# Tuning an antibody Fv against a TUDOR domain-containing protein

The target is the hypervirulence associated protein TUDOR domain-containing protein from leotiomyceta.

Target sequence (residues cited without a prefix): MPQYKEGQNVRYKPVGGPDSNTPESTGCIMSVLTEPGTQAGRNVDASESRPRYEIENQNTGKTTTIYEENILGTV

Starting Fv (heavy chain H:, light chain L:, each numbered sequentially): VH: EVQLVESGGGLVKPGGSLKLSCAASGFTFSEYVMSWVRQSPEKRLEWVATIFKSASTTYYPDSVKGRFTISRDNAKNTLYLQMSSLRSDDTAIYYCTRWQKIGLILGYWGQGTILTVSS VL: DIVVTQSPKFMSTSAGDRVSITCKARQDVGKNFNWYQQKPGQSPKLLIYRVSNRHTGVPDRFTGSGSGTDFTLTISSVQSEDVADYFCQQYNNGILTFGAGTKLELK

The predicted pose of the binder on its target:
């Protein structure tokens, strides 16, 4: 079950796990997948228990796709 | 080429209802976030609704929340705005807009359809 | 309850002049800040996106700048075809807010 929805601004880590040394980024959720599909130009896996998020970085405009564990919270 | 064609505007009395449509072509409609923006007779722009690709996520400003409903039919490439409890200050040109994929940008605007709310 | 403040409301200038239009956001929106141009009798169209990027076909005389809460649109040498209304717009958590607009006229 997704905790976040399209249009929300979130803090996230674009690479690595949530506990990695990757700096936090802030961005906007552009799509949420609960089944396999395409995000950020990539084919990705997703399910109701492990939803996947397409996020656009608010400072760089770079789009990435991550699982929910890499989202650290809303802003 | 991207085209957005609004329809359904007209003259409505206060308290009335009206449904606007926007026919989209030239792009994969289901892949884009869509919004409605209105322009008052004083030329002020006000965003009034957004619907994301899933069609279940929508946003509204307080000025229209509870009175306006945005929806989409991805099979028909059509965006809708159902308006109810209309007031004179809802009088405006209503534009259908498509977001770009980068920058949270209203990149394409239709020609608009005119709603006049008057007794 | 002002969210985006745009100034000036009206600007009367001569062709070739350098002009600036400013918008102040209530809070830091990163680069989620855009500018639109609306020529007489036309729909608005995208001019500058993500603070400083010109949309396709926009002449170099239009530049966007700013950061944090303060944003500026500059026209380095105004031409007659630049007579228009100009609007800034911010995005934050699903909410889009436009500035009140600036009407640019030639003397």
């Amino acid at each position: 079950m997704p905790q976040y929805k399209e249009g929300q601004n979130v803090r996230y880590k674009p690479v690595g796990g949530p506990d990695s040394n990757t700096p936090e980024s802030t961005g906007c959720i552009m799509s949420v997948l609960t089944e396999p599909g395409t995000q950020a130009g990539r084919n990705v896996d997703a399910s109701e228990s492990r939803p996947r998020y397409e996020i656009e970085n608010q400072n760089t405009g770079k789009t990435t796709t991550i699982y929910e564990e890499n989202i650290l919270g809303t802003v | 080429e991207v085209q957005l064609v609004e329809s359904g505007g007209g003259l409505v009395k206060p308290g009335g209802s009206l449904k606007l449509s926007c026919a989209a072509s030239g792009f994969t409609f289901s892949e884009y976030v869509m919004s409605w923006v209105r322009q008052s007779p004083e030329k002020r722009l006000e965003w009034v609704a957004t619907i994301f690709k899933s069609a279940s996520t929508t946003y509204y400003p307080d000025s229209v929340k509870g009175r306006f409903t945005i929806s989409r039919d991805n099979a028909k490439n059509t965006l809708y705005l159902q308006m109810s409890s209309l007031r004179s200050d809802d009088t405006a040109i209503y534009y259908c807009t498509r977001w770009q994929k980068i920058g949270l940008i209203l990149g394409y605007w239709g020609q608009g359809t005119i709603l006049t709310v008057s007794s | 309850d002002i969210v985006v403040t745009q100034s000036p409301k009206f600007m009367s200038t001569s062709a070739g002049d350098r002009v600036s239009i400013t918008c102040k956001a209530r809070q830091d929106v990163g680069k989620n800040f855009n500018w639109y141009q609306q020529k007489p009798g036309q729909s608005p169209k995208l001019l500058i996106y993500r603070v400083s990027n010109r949309h396709t076909g926009v002449p170099d005389r239009f530049t966007g700048s700013g950061s944090g809460t303060d944003f500026t649109l500059t026209i380095s040498s105004v031409q007659s075809e630049d007579v228009a209304d100009y609007f800034c717009q911010q995005y934050n958590n699903g909410i889009l807010t436009f500035g009140a607009g600036t009407k640019l006229e030639l003397k």

Every structure and outcome here is computed; none is measured.

## Step 1: H:I105->T

Following H:I105->T, the complex is predicted to be more stable. This CDR-H3 side chain becomes smaller and more polar, but neither version holds a lasting contact with the target, so the contacts leave the gain unexplained. The variant becomes the reference, the design to build on and compare against.

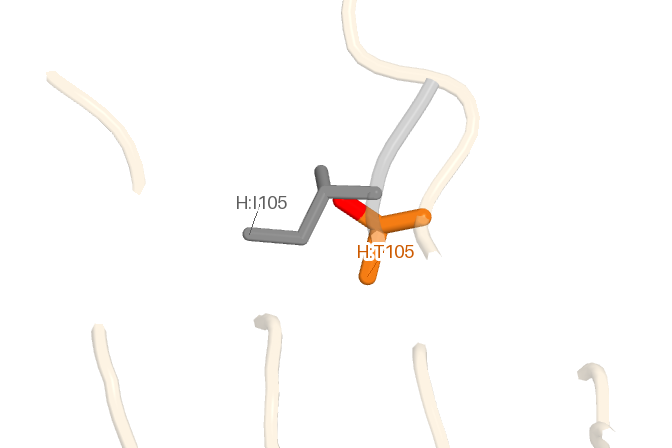
H:I105->T, with the old side chain gray and the new one orange; target residues, otherwise blue, are too distant to appear. Each close-up shows one of several predicted models, with close polar atoms joined by dashes; the text follows the consensus of the predictions, so the two can differ.

## Step 2: H:K53->R and H:Y59->V

Together, H:K53->R and H:Y59->V weaken predicted binding. In CDR-H2, arginine keeps the salt bridge to E54 and adds a hydrogen bond to S31. Valine, however, loses tyrosine's packing against K5, E6 and G7 and its bond to the E6 backbone, which probably outweighs that addition. The reference stands.

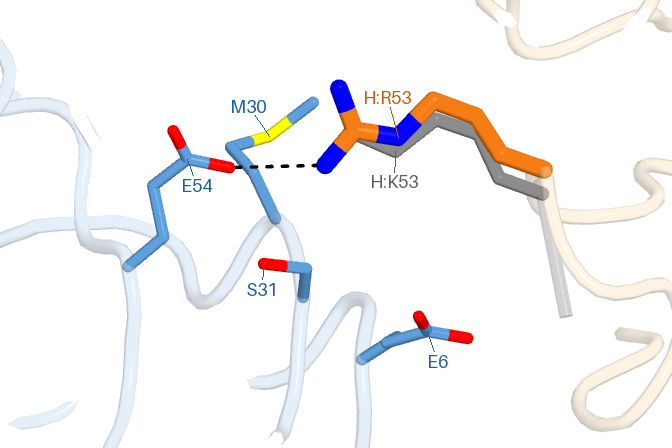
H:K53->R beside target residues E6, M30, S31 and E54.

## Step 3: H:W99->V and H:I102->D

With H:W99->V and H:I102->D, modelled association is disfavored relative to the reference. In CDR-H3, valine gives up tryptophan's contact with M30, and aspartate brings a negative charge near E56. H:L104 also leaves C28 and M30, and the H:K53 salt bridge breaks. Lost packing and charge repulsion may both count, and neither substitution is kept.

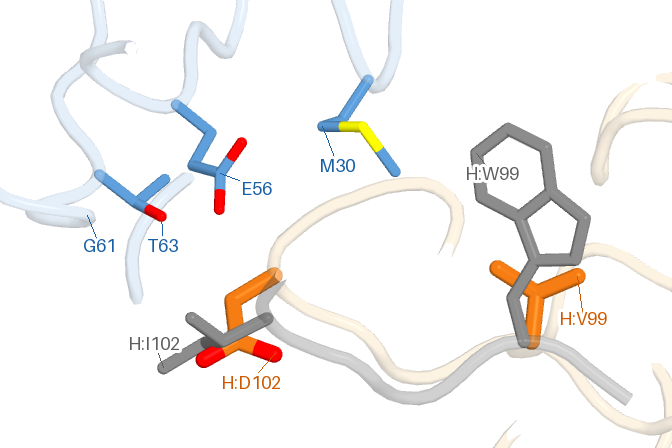
H:W99->V and H:I102->D with target residues M30, E56, G61 and T63.

## Step 4: L:K31->Y and L:N93->T

Following L:K31->Y and L:N93->T, the computed complex is far less stable. Tyrosine rests against N59 as lysine does. In CDR-L3, threonine only grazes the target, losing the hydrogen bonds from L:N93 to N9 and V75, which seems the likelier cause. The pair is dropped.

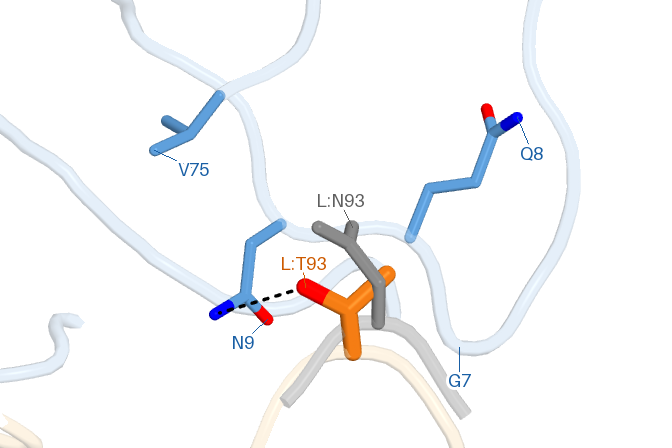
L:N93->T near target residues G7, Q8, N9 and V75.

## Step 5: L:N32->S and L:N92->S

The predicted effect of L:N32->S and L:N92->S is to strengthen binding. The serines, in CDR-L1 and CDR-L3, merely brush Q58 and N9 respectively, much like the asparagines, while H:L104 gains packing against E56. Smaller side chains at the rim may let the interface settle closer. Both enter the reference.

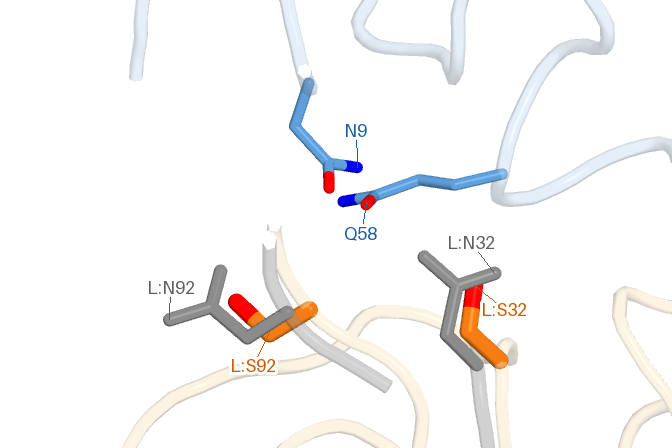
L:N32->S and L:N92->S with target residues N9 and Q58.

## Step 6: L:V29->P and L:N93->K

For the binder carrying L:V29->P and L:N93->K, association is predicted to be strongly disfavored. Lysine retains some hydrogen bonding but loses the packing on N9 and the bond to its backbone. Proline skims Q58 as valine does, though it could also strain CDR-L1. The reference is unchanged.

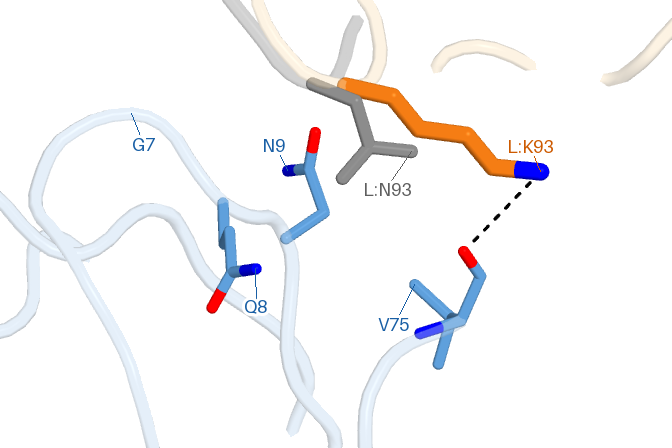
L:N93->K near target residues G7, Q8, N9 and V75.

## Step 7: H:K53->D and H:I102->H

After H:K53->D and H:I102->H, the complex is expected to be much less stable, and both are discarded. No reliable pose emerges, so new contacts are unknown. H:I102 has little contact to lose, whereas aspartate at H:53 plausibly turns the salt bridge with E54 into repulsion.

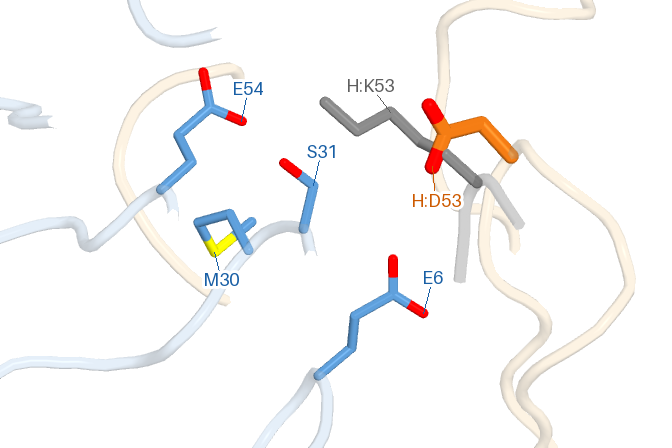
H:K53->D laid onto the reference pose, with target residues E6, M30, S31 and E54.

## Step 8: H:L104->H and L:G94->Y

Combining H:L104->H with L:G94->Y greatly weakens modelled binding. Histidine keeps leucine's contact with C28 but not those with M30 and E56. Tyrosine lies against G7 and Q8 at the cost of glycine's backbone bond to G7, and H:W99 slips off M30. Polarity on a hydrophobic patch and bulk at a close backbone approach could each hurt. Neither is retained.

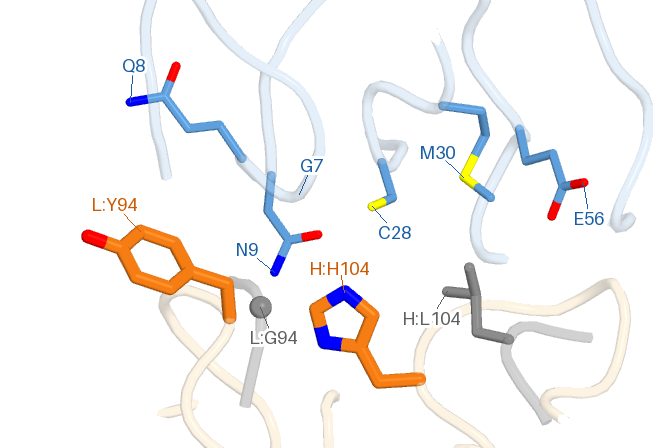
H:L104->H and L:G94->Y among target residues G7, Q8, C28, M30 and E56.

## Step 9: H:Y59->R and L:S32->T

With H:Y59->R and L:S32->T, computed association is heavily disfavored, so the reference holds. Arginine still bonds to the E6 backbone but, like valine earlier, loses the packing along K5 to G7, suggesting that the ring matters. Threonine gains packing on Q58, while H:L104 and L:K31 lose theirs on E56 and N59.

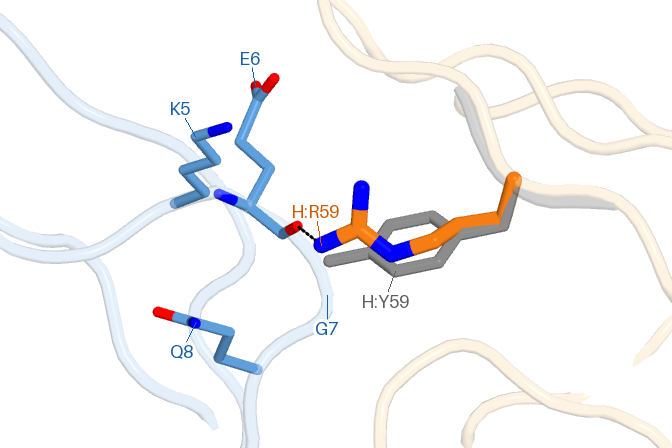
H:Y59->R beside target residues K5, E6, G7 and Q8.

## Step 10: H:T57->H and L:N93->H

Following H:T57->H and L:N93->H, the predicted complex is far less stable, and the pair is set aside. The original residues hydrogen-bond to E6 and to N9 and V75, respectively. Bulkier rings may not fit these polar sites, but the pose is too uncertain to tell.

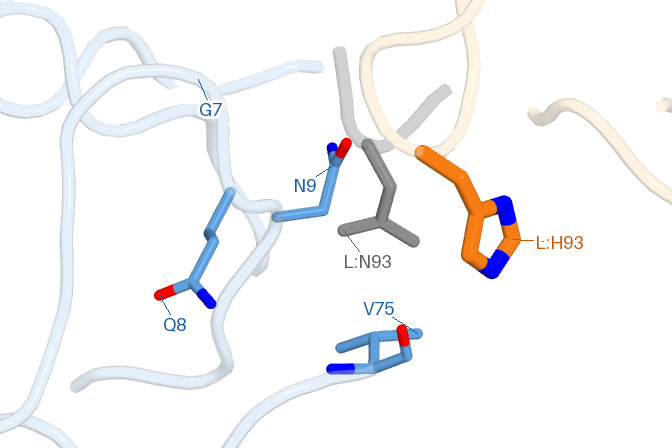
L:N93->H superposed on the reference pose, with target residues G7, Q8, N9 and V75.

## Step 11: H:T57->S and L:S32->N

H:T57->S and the reversion L:S32->N leave predicted binding about as it is. Serine preserves threonine's hydroxyl, along with the bond and packing to E6. Elsewhere, L:R50 trades its T60 contacts for a salt bridge to E56 and a bond to Q58, and H:L104 leaves E56. These shifts may cancel out, and the reference stays.

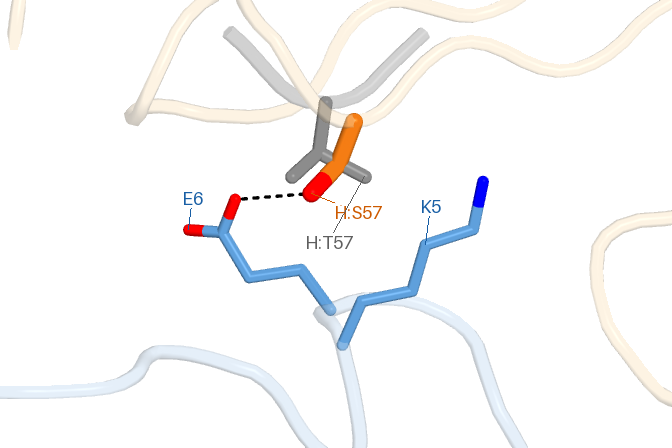
H:T57->S next to target residues K5 and E6.

## Step 12: L:N93->L and L:G94->Y

For the binder carrying L:N93->L and L:G94->Y, modelled association is strongly disfavored. It cannot be placed with confidence, but leucine lacks asparagine's hydrogen-bonding amide, and tyrosine may again disrupt the backbone bond to G7. Neither goes forward.

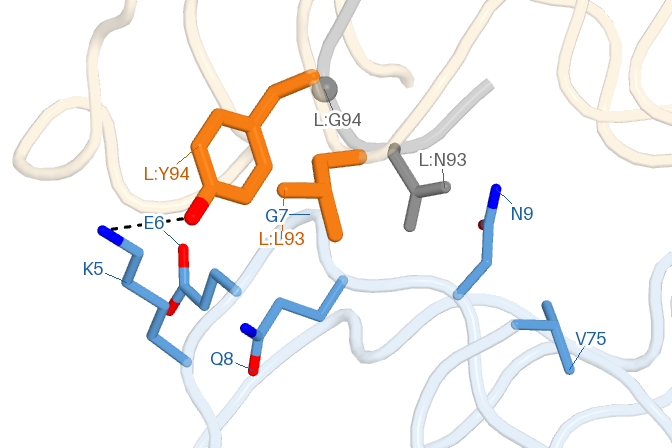
L:N93->L and L:G94->Y overlaid with target residues K5 through N9 and V75.

## Step 13: L:F33->L and L:Y91->F

After L:F33->L and L:Y91->F, the computed complex is more stable, and both join the reference. L:33 has no persistent target contact in either form. At L:91, phenylalanine gives up the hydrogen bond to the G7 backbone and packs against G7 as well as C28. A nonpolar ring may suit this spot, though the two substitutions' effects cannot be separated.

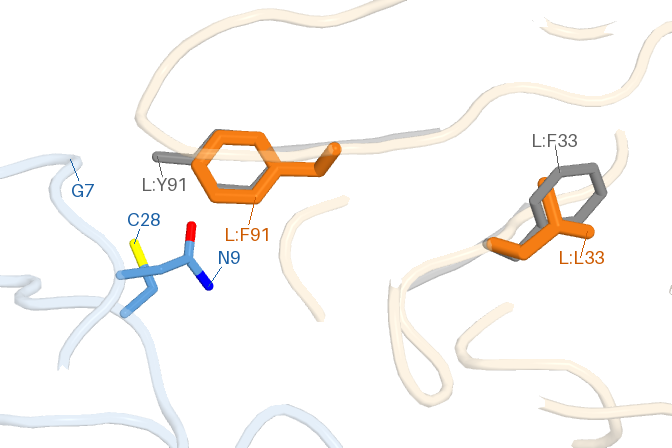
L:F33->L and L:Y91->F with target residues G7, N9 and C28.

## Step 14: H:V33->I and H:F52->L

The expected effect of H:V33->I and H:F52->L is to weaken binding sharply, so neither is adopted. In the reference, H:V33 just reaches M30 and H:F52 covers E6 and G7. Losing that flat ring or crowding M30 might be responsible, but there is no dependable pose to check.

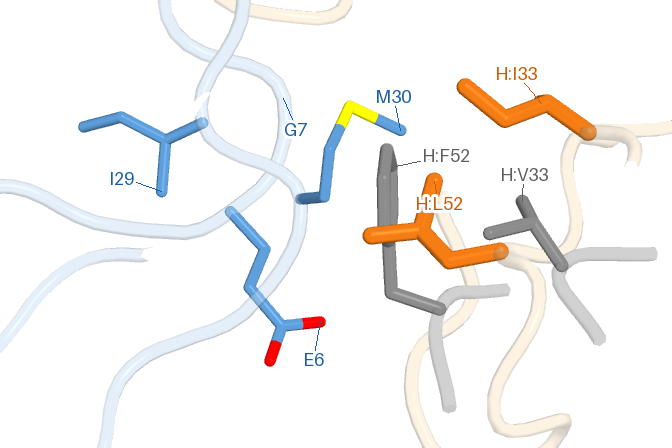
H:V33->I and H:F52->L with target residues E6, G7, I29 and M30.

## Step 15: H:E31->K and L:S32->N

With H:E31->K and L:S32->N, predicted association is disfavored relative to the reference, which is kept. H:31, in CDR-H1, makes no stable contact with either charge. Asparagine gains a hydrogen bond to Q58 while L:K31 loses one to N59, an exchange that does not clearly explain the decline.

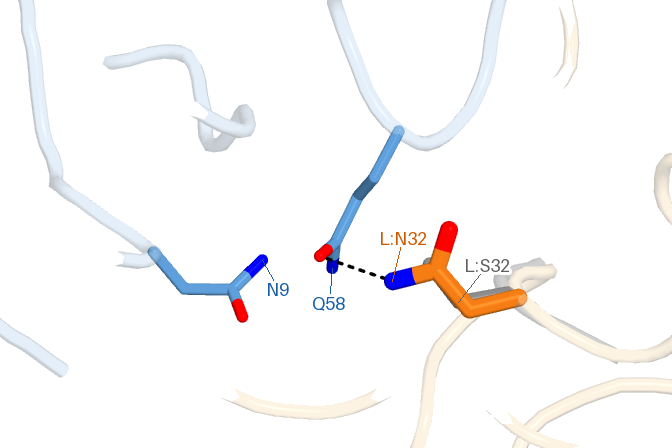
L:S32->N near target residues N9 and Q58.

## The resulting design

The best design comes from step 13 and carries H:I105->T, L:N32->S, L:F33->L, L:Y91->F and L:N92->S. It is predicted to bind far better than the starting Fv.

Final sequence: VH: EVQLVESGGGLVKPGGSLKLSCAASGFTFSEYVMSWVRQSPEKRLEWVATIFKSASTTYYPDSVKGRFTISRDNAKNTLYLQMSSLRSDDTAIYYCTRWQKIGLTLGYWGQGTILTVSS VL: DIVVTQSPKFMSTSAGDRVSITCKARQDVGKSLNWYQQKPGQSPKLLIYRVSNRHTGVPDRFTGSGSGTDFTLTISSVQSEDVADYFCQQFSNGILTFGAGTKLELK

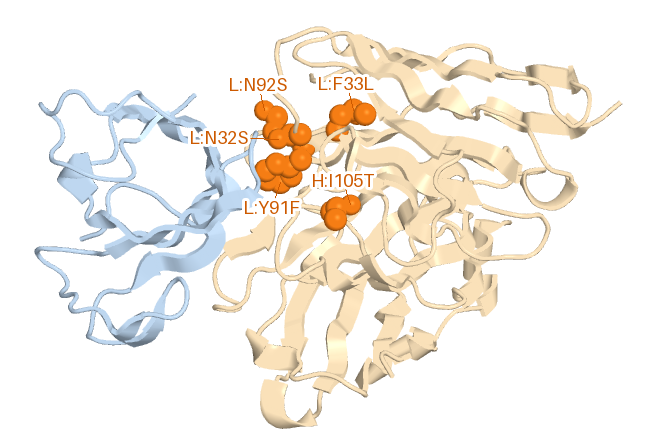
The final complex, with the target pale blue, the binder pale orange and the substituted side chains as orange spheres.

## What this target wants from a binder

The predictions favor aromatic rings at H:52 and H:59 over E6 and G7, small hydroxyl side chains at H:54 and H:57 for E6, and a positive charge at H:53 opposite E54. They favor covering C28 and M30 with hydrophobic H:W99, H:L104 and L:F91. L:N93 supplies hydrogen bonds to N9 and V75, and L:G94 to G7, while L:K31 and L:R50 engage the loop from N59 to G61.

Most of this evidence comes from paired substitutions, so individual preferences are inferred. The predictions argue against replacing L:N93, enlarging L:G94, removing interface rings or placing acids near E54 and E56. They favor keeping these anchors and modestly trimming the side chains around them.